The surface this binder covers is a largely helical face of a DUF1492 domain-containing protein, where nonpolar side chains lie among charged ones. The binder is a 74-residue minibinder built from two helices and a connecting loop. All structures and outcomes here come from computation rather than measurement, so real binding may differ.

Target sequence: MSKDQTRAEELLNELRIIPKIIKTLAEDSEAIRGALLTAPQWSDMRVTGGLRQSQEDKNIKVIDKTEYHQAEIDKLIKRREEITSIIMQLPMIQAHILNVTYLKCDNYDEAMDYLDIRNRNKYFKNLRIAKEKLNLILENTE

Starting binder: DEEELEEELKMLRFMYRFYKREYRRLMEMLEEALEKGDDRNGFEIEFLREELFSIQQILRKLDKEIREAERRLQ

Folding the sequences together gives this model.
């Protein structure tokens, strides 16, 4: 455990990564399906029943990989819900800043624009307070 | 103190308007996705429904905190 990272910072860093992993898994699933396309079959999403017709080996590999990606996505969604439910224990001002900073945005400048906060010192002060309150919640739950 | 509570209430009301606009925006996106067809957009539709539910809970909690802050100012 790093002495420079609190439990709150570890949790928030995990939250930041989840949407990126979900996006990557969703894009990989779409690319795999595209590789199996004959154009008419792919435009019809009911192809699940027909995926095993002319290219059964490739269809089996696509089905297996997309099922794995869906299971991973479901786990990530569930973990995101767990983390956000903890954040929602905070007063909404602190919860809002954390949600925008770590879930909606990729960097602090984007988060400040999203929140319509123009004073950089005010933003980071409020962010620090939100992290401190989150850490108190996490330490009290052991 | 009353000045701190007034500033808190101002921020909470700003957040409420912000999330209400976000809810409306996502509802429009959901309506558009549903019009294009369920089979192509199933993954997007599910994400939008989950996000809308989350924002609805945020709006309910904001409403509670706004009413509490208003009560304390009286």
């Amino acid at each position: 455990m790093s002495k420079d990272q609190t439990r709150a910072e570890e949790l928030l860093n995990e939250l930041r990564i989840i949407p990126k992993i979900i996006k990557t898994l969703a894009e990989d699933s779409e690319a795999i399906r595209g590789a199996l396309l004959t154009a008419p079959q792919w435009s019809d999403m009911r192809v699940t029943g027909g995926l095993r017709q002319s290219q059964e080996d490739k269809n089996i590999k696509v089905i297996d990989k997309t099922e794995y990606h869906q299971a991973e996505i479901d786990k990530l969604i569930k973990r995101r819900e767990e983390i956000t439910s903890i954040i929602m224990q905070l007063p909404m001002i602190q919860a809002h800043i954390l949600n925008v900073t770590y879930l909606k945005c990729d960097n602090y400048d984007e988060a400040m624009d999203y929140l319509d906060i123009r004073n950089r010192n005010k933003y980071f002060k409020n962010l620090r307070i939100a992290k401190e309150k989150l850490n108190l919640i996490l330490e009290n739950t052991e | 103190d009353e000045e701190e509570l007034e500033e808190e209430l101002k921020m909470l009301r700003f957040m409420y308007r912000f999330y209400k606009r976000e809810y409306r925006r996502l509802m429009e996106m959901l309506e558009e996705a549903l019009e294009k067809g369920d089979d192509r957009n199933g993954f997007e539709i599910e994400f939008l429904r989950e996000e809308l539910f989350s924002i609805q809970q945020i709006l309910r909690k904001l409403d509670k905190e706004i009413r509490e802050a208003e009560r304390r100012l009286q």

Each round edits the parent sequence, meaning the best design so far, and is judged against it. At the outset, the model cannot place the binder on the target with any certainty.

The first round tries Phe47Tyr, and predicted affinity is essentially unchanged. The tyrosine, in the binder's second helix, rests against target Ile77. The added hydroxyl brings no evident benefit, so Phe47 stays.

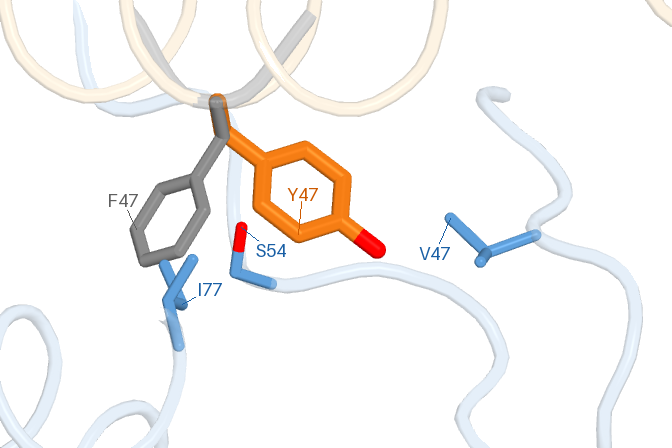
Phe47Tyr near target Val47, Ser54 and Ile77, with the old binder laid onto the new pose; in close-ups the old side chain is gray, the new one orange and the target's residues blue. In every panel, a dashed line is a polar contact in that particular model; the text counts only contacts that most of the models share.

With Arg13Lys/Phe18Leu/Arg40Glu, computed binding goes down. Two edits shrink side chains in the first helix, and the third reverses a charge in the loop. The binder's placement remains uncertain, so contacts cannot explain the loss, and the set is dropped.

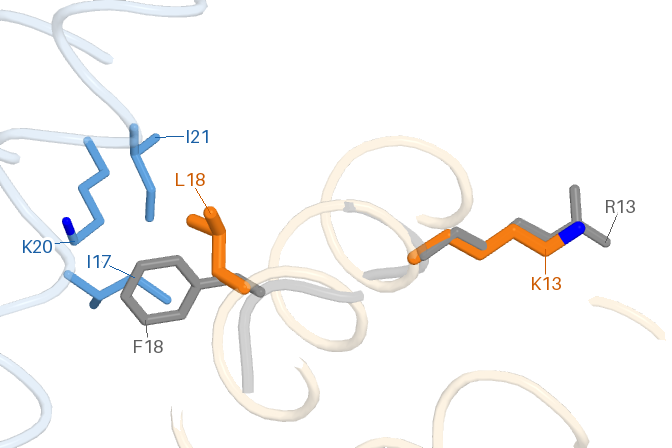
Phe18Leu and Arg13Lys with target Ile17, Lys20 and Ile21, the old binder overlaid on the new pose.

Phe47His/Leu62Met/Glu65Asp underperforms in silico. Along the second helix, it makes a ring more polar, unbranches a nonpolar side chain and shortens an acid. Without a reliable pose, no single edit can be blamed, and none is kept.

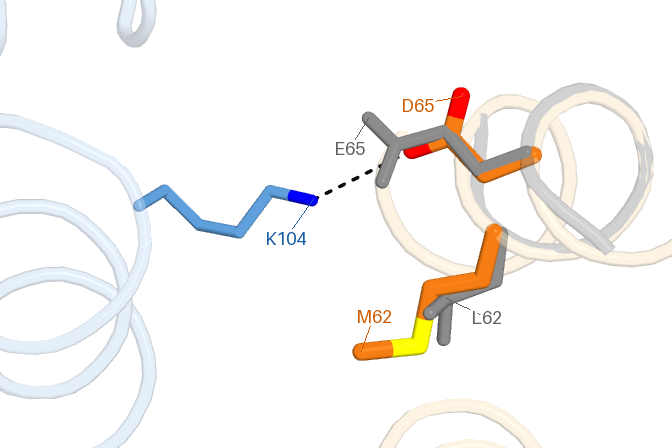
Glu65Asp and Leu62Met with target Lys104, the old binder overlaid on the new pose.

Next comes Met11Phe/Glu22Asp/Glu51Ile, a poorer predicted binder. The first helix gains a ring and a shorter acid, while the second trades a charge for a nonpolar branch. Again there is no settled interface to interpret, and the starting sequence remains the parent.

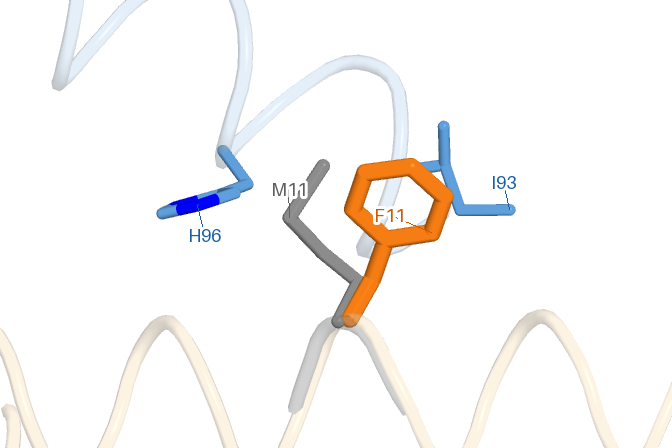
Met11Phe with target Ile93 and His96, the old binder overlaid on the new pose.

For Glu7Asp/Glu8Gln/Tyr19Lys, predicted affinity is lower. These first-helix edits shorten one acid, neutralize another and replace an aromatic ring with a positive charge. The pose is still unresolved, leaving the cause open, and all three are discarded.

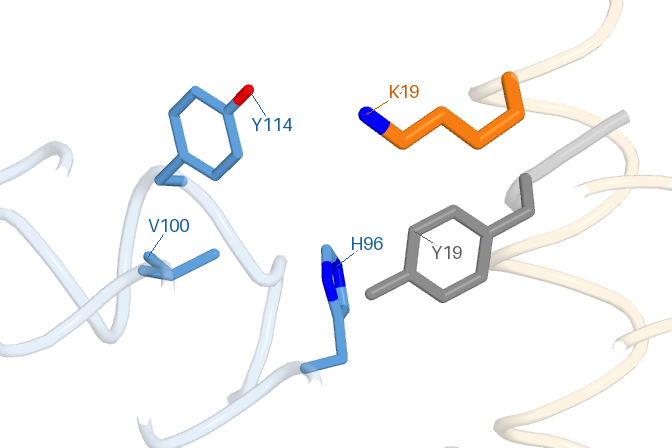
Tyr19Lys with target His96, Val100 and Tyr114.

Met11Glu outperforms the parent sequence in silico and is carried forward. The binder now has a pose that can be read, with Glu11 in the first helix just grazing target Ile93. So light a contact does not explain the gain. One possibility is that a charged residue at the rim of the interface discourages competing placements that a nonpolar one allows.

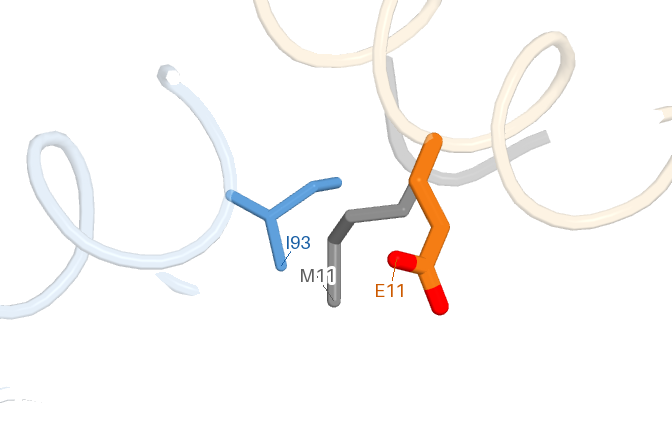
Met11Glu beside target Ile93.

With Ser54Ile, computed binding goes up. The serine in the second helix only brushed target Thr84, whereas isoleucine packs against it, plausibly burying the threonine's methyl group more fully. Nearby, binder Glu50 gains a salt bridge to target Arg80 and packing against target Glu81, which suggests that this stretch of helix sits more snugly. Ile54 joins the parent sequence.

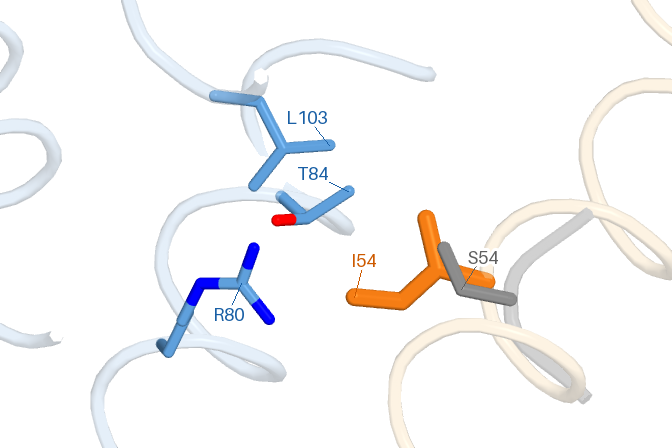
Ser54Ile among target Arg80, Thr84 and Leu103.

Arg40Lys/Asn41Thr/Leu62Ile performs about as well as the parent in silico. In the loop, Lys40 makes fuller contact with target Glu30 than arginine did, while Thr41 gives up asparagine's faint contacts with target Ala26 and Glu30. In the second helix, Ile62 lies against target Met92 as leucine did, but binder Ile58 loses its contact with that methionine. Small gains and losses may cancel, and the edits are not kept.

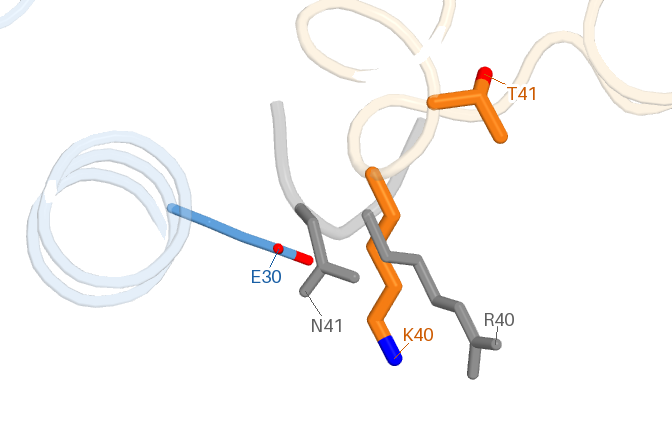
Asn41Thr and Arg40Lys near target Glu30, the old binder overlaid on the new pose.

Glu46Asp leaves predicted affinity about level. Glu46, in the second helix, packs against target Ile77 but sits close to the like charge of target Asp74. The shorter aspartate loses the packing and keeps the unfavorable neighbor. That packing therefore seems to matter little, and Glu46 stays.

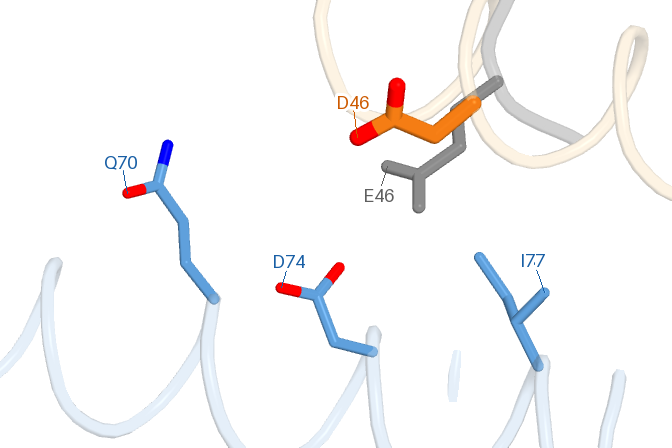
Glu46Asp with target Gln70, Asp74 and Ile77.

After Arg40Asp, computed binding holds steady. The loop arginine was only marginally in touch with target Glu30, and aspartate makes no lasting contact at all. Farther off, binder Phe18 slips from target Val100. Tolerance of a charge reversal suggests that position 40 contributes little, and the parent is retained.

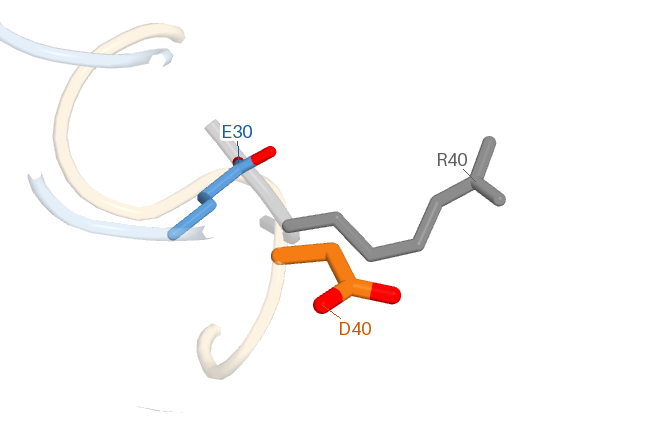
Arg40Asp near target Glu30.

The Met15Leu variant is a poorer predicted binder. Methionine reaches from the first helix to target Met92, Ile93 and His96, whereas leucine holds Ile93 and His96 but misses Met92. Binder Leu12 picks up Ile93, yet other contacts go: binder Phe18 with target Val100, the salt bridge from binder Glu50 to target Arg80, and the hydrogen bond from binder Lys61 to the backbone of target Leu90. Methionine's long, flexible chain probably fits this patch in a way that branched leucine cannot, helping to seat both helices. Met15 stays.

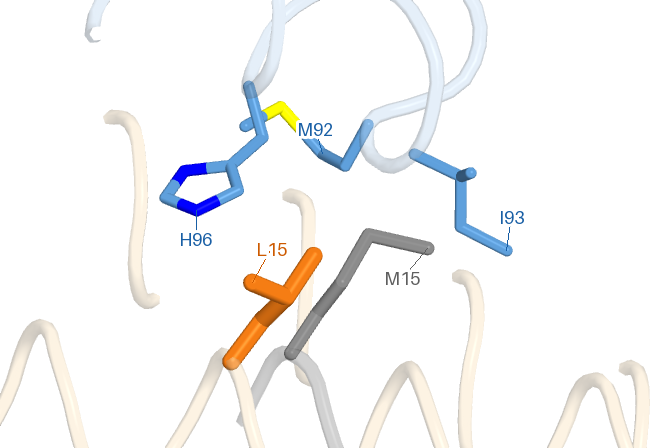
Met15Leu against target Met92, Ile93 and His96.

Phe53Lys makes no appreciable difference to predicted affinity. The phenylalanine, in the second helix, had no consistent partner, while lysine forms a salt bridge with target Glu81. Loop residue Arg40 also settles against target Glu30. However, binder Glu50 loses both its bridge to target Arg80 and its packing against Glu81. One ion pair seems to be traded for another, and the edit is not adopted in this round.

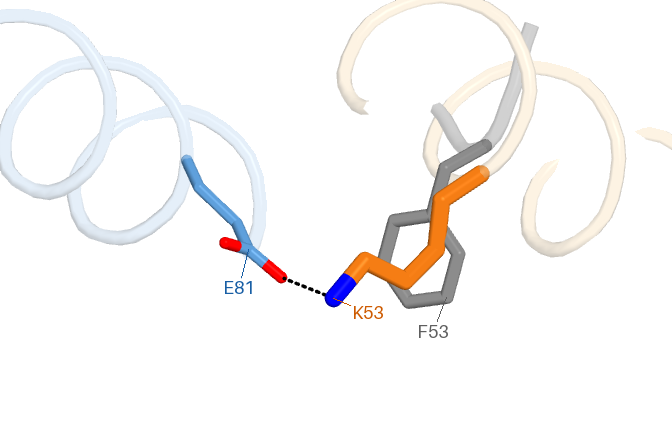
Phe53Lys beside target Glu81.

With Glu50Ser/Glu51Asp/Phe53Lys, predicted affinity is much higher. All three sit in the second helix. Glu50 had bridged to target Arg80 and packed against target Ile77 and Glu81, but it also put a negative charge next to Glu81. Ser50 instead hydrogen-bonds to Glu81 and still packs against it. Asp51 keeps the salt bridge that Glu51 made with Arg80, Lys53 bridges to Glu81, and binder Ile54 gains contact with Glu81 too.

A reasonable reading is that each of the two target charges now has a complementary partner, without the repulsion. Since Phe53Lys alone changed little, the gain appears to need at least one of the other edits, though their shares cannot be separated. All three enter the parent sequence.

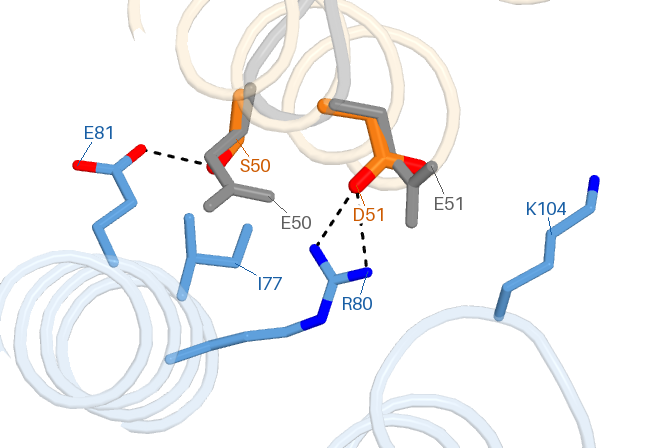
Glu50Ser and Glu51Asp with target Ile77, Arg80, Glu81 and Lys104.

Phe18Leu, now on its own, is a comparable predicted binder. The first-helix ring spans target His96, Val100 and Tyr114, while leucine reaches only Tyr114. The extra coverage seems dispensable in this parent, but removing it gains nothing, so Phe18 remains.

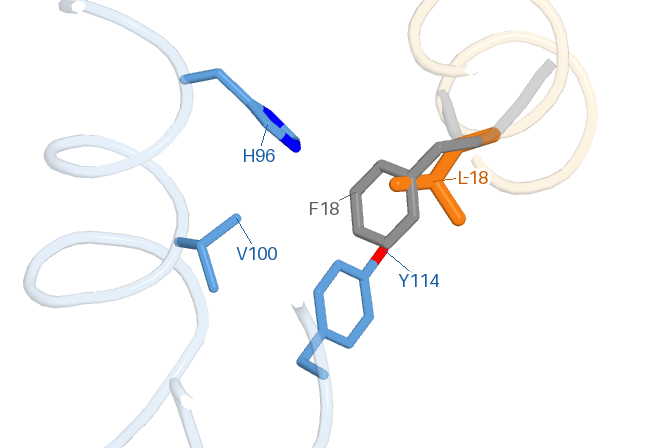
Phe18Leu with target His96, Val100 and Tyr114.

Glu8Ile matches the parent in silico. Both side chains, early in the first helix, lie against target Ile93. Glutamate's methylene groups may already supply what packing this position can use, and Glu8 is kept.

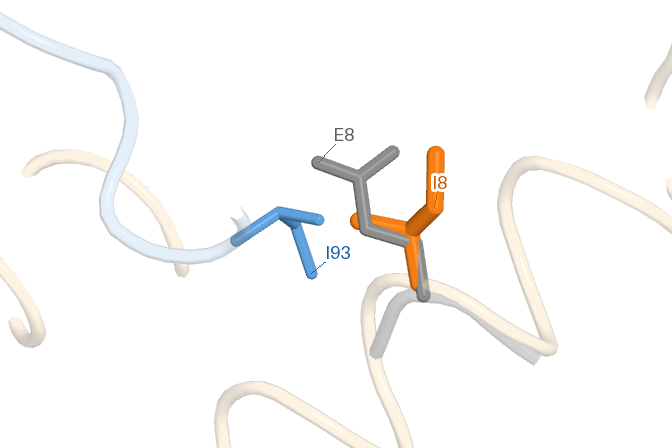
Glu8Ile beside target Ile93.

With Glu46Lys, computed binding is about the same. Lysine turns the like-charge encounter with target Asp74 into a salt bridge and adds a hydrogen bond to target Gln70. It gives up glutamate's packing against target Ile77, however, and binder Phe47 loses that contact as well. The changes may offset each other, or, given that aspartate was also tolerated, position 46 may simply carry little weight. The parent stands.

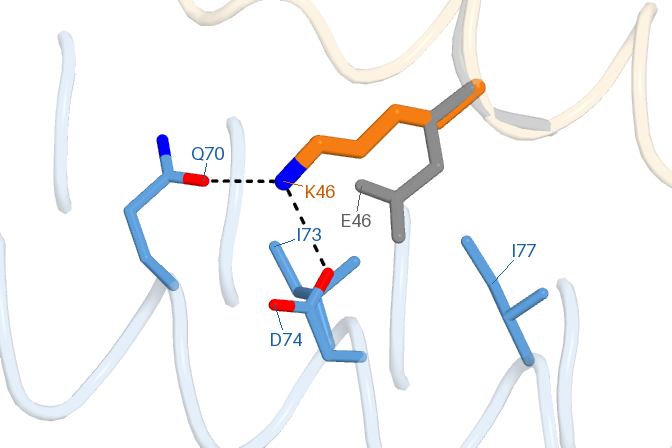
Glu46Lys with target Gln70, Ile73, Asp74 and Ile77.

For Phe43Tyr, predicted affinity shows no clear change. Near the start of the second helix, phenylalanine packs against target Ile22, Ala26 and Ile73. Tyrosine keeps Ala26 and Ile73 but exchanges Ile22 for Gln70. Either ring appears to serve, and Phe43 is retained.

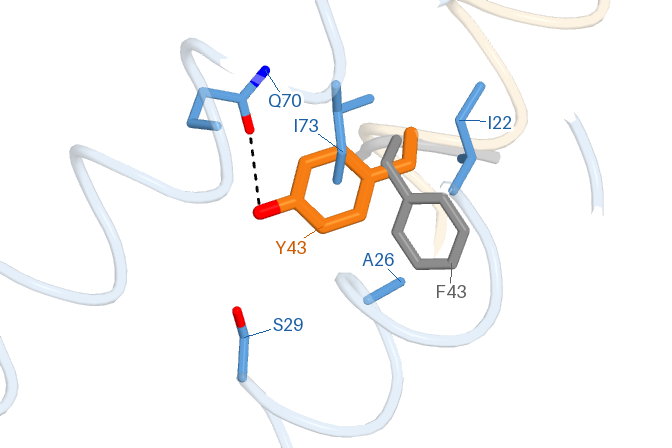
Phe43Tyr among target Ile22, Ala26, Ser29, Gln70 and Ile73.

The best design overall carries Met11Glu/Glu50Ser/Glu51Asp/Phe53Lys/Ser54Ile. It is a far better predicted binder than the starting sequence, and its interface is modelled with confidence.

Final binder: DEEELEEELKELRFMYRFYKREYRRLMEMLEEALEKGDDRNGFEIEFLRSDLKIIQQILRKLDKEIREAERRLQ

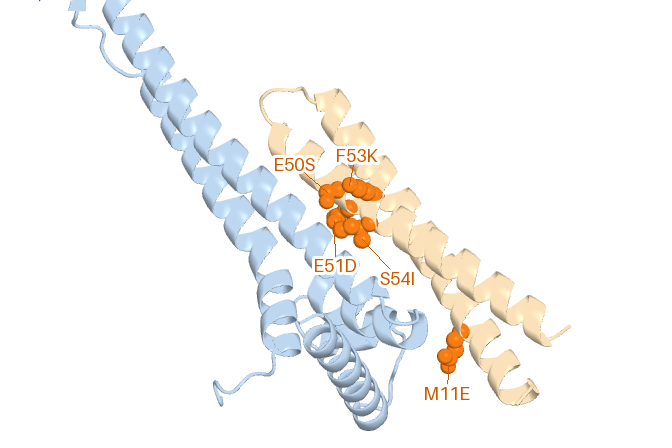
The whole final complex, with the target pale blue, the binder pale orange and the side chains that differ from the start as orange spheres.

On this target, the predictions favor a binder that covers two largely nonpolar patches and matches the charges between them. At the patch around target Met92, Ile93 and His96, they favor a long, flexible methionine at binder position 15, with glutamate at position 11 on the rim. Binder Ile58, Lys61, Leu62 and Glu65 also gather around Met92, the lysine and glutamate hydrogen-bonding to the target's backbone. Beside them, binder Tyr19 hydrogen-bonds to target His96, and binder Glu22 pairs with target Lys104. These supporting contacts are modelled, but none of the residues making them was tested singly. At the other patch, aromatic rings at binder positions 43 and 47 cover target Ile22, Ile73 and Ile77.

Between the patches, the predictions favor a nonpolar side chain such as isoleucine at position 54, against target Thr84. They also favor a combination of a small hydrogen-bonding residue at 50 and a lysine at 53, both facing target Glu81, with an acid at 51 facing target Arg80. Binder positions 8, 18, 40 and 46 tolerate the single edits tried there but gain nothing from them. The things to avoid are leucine at 15, a return to methionine at 11 or serine at 54, and probably an acid at 50 crowding Glu81. An added salt bridge alone, as at 46 or 53, is not enough to raise predicted affinity when neighboring contacts are lost along the way.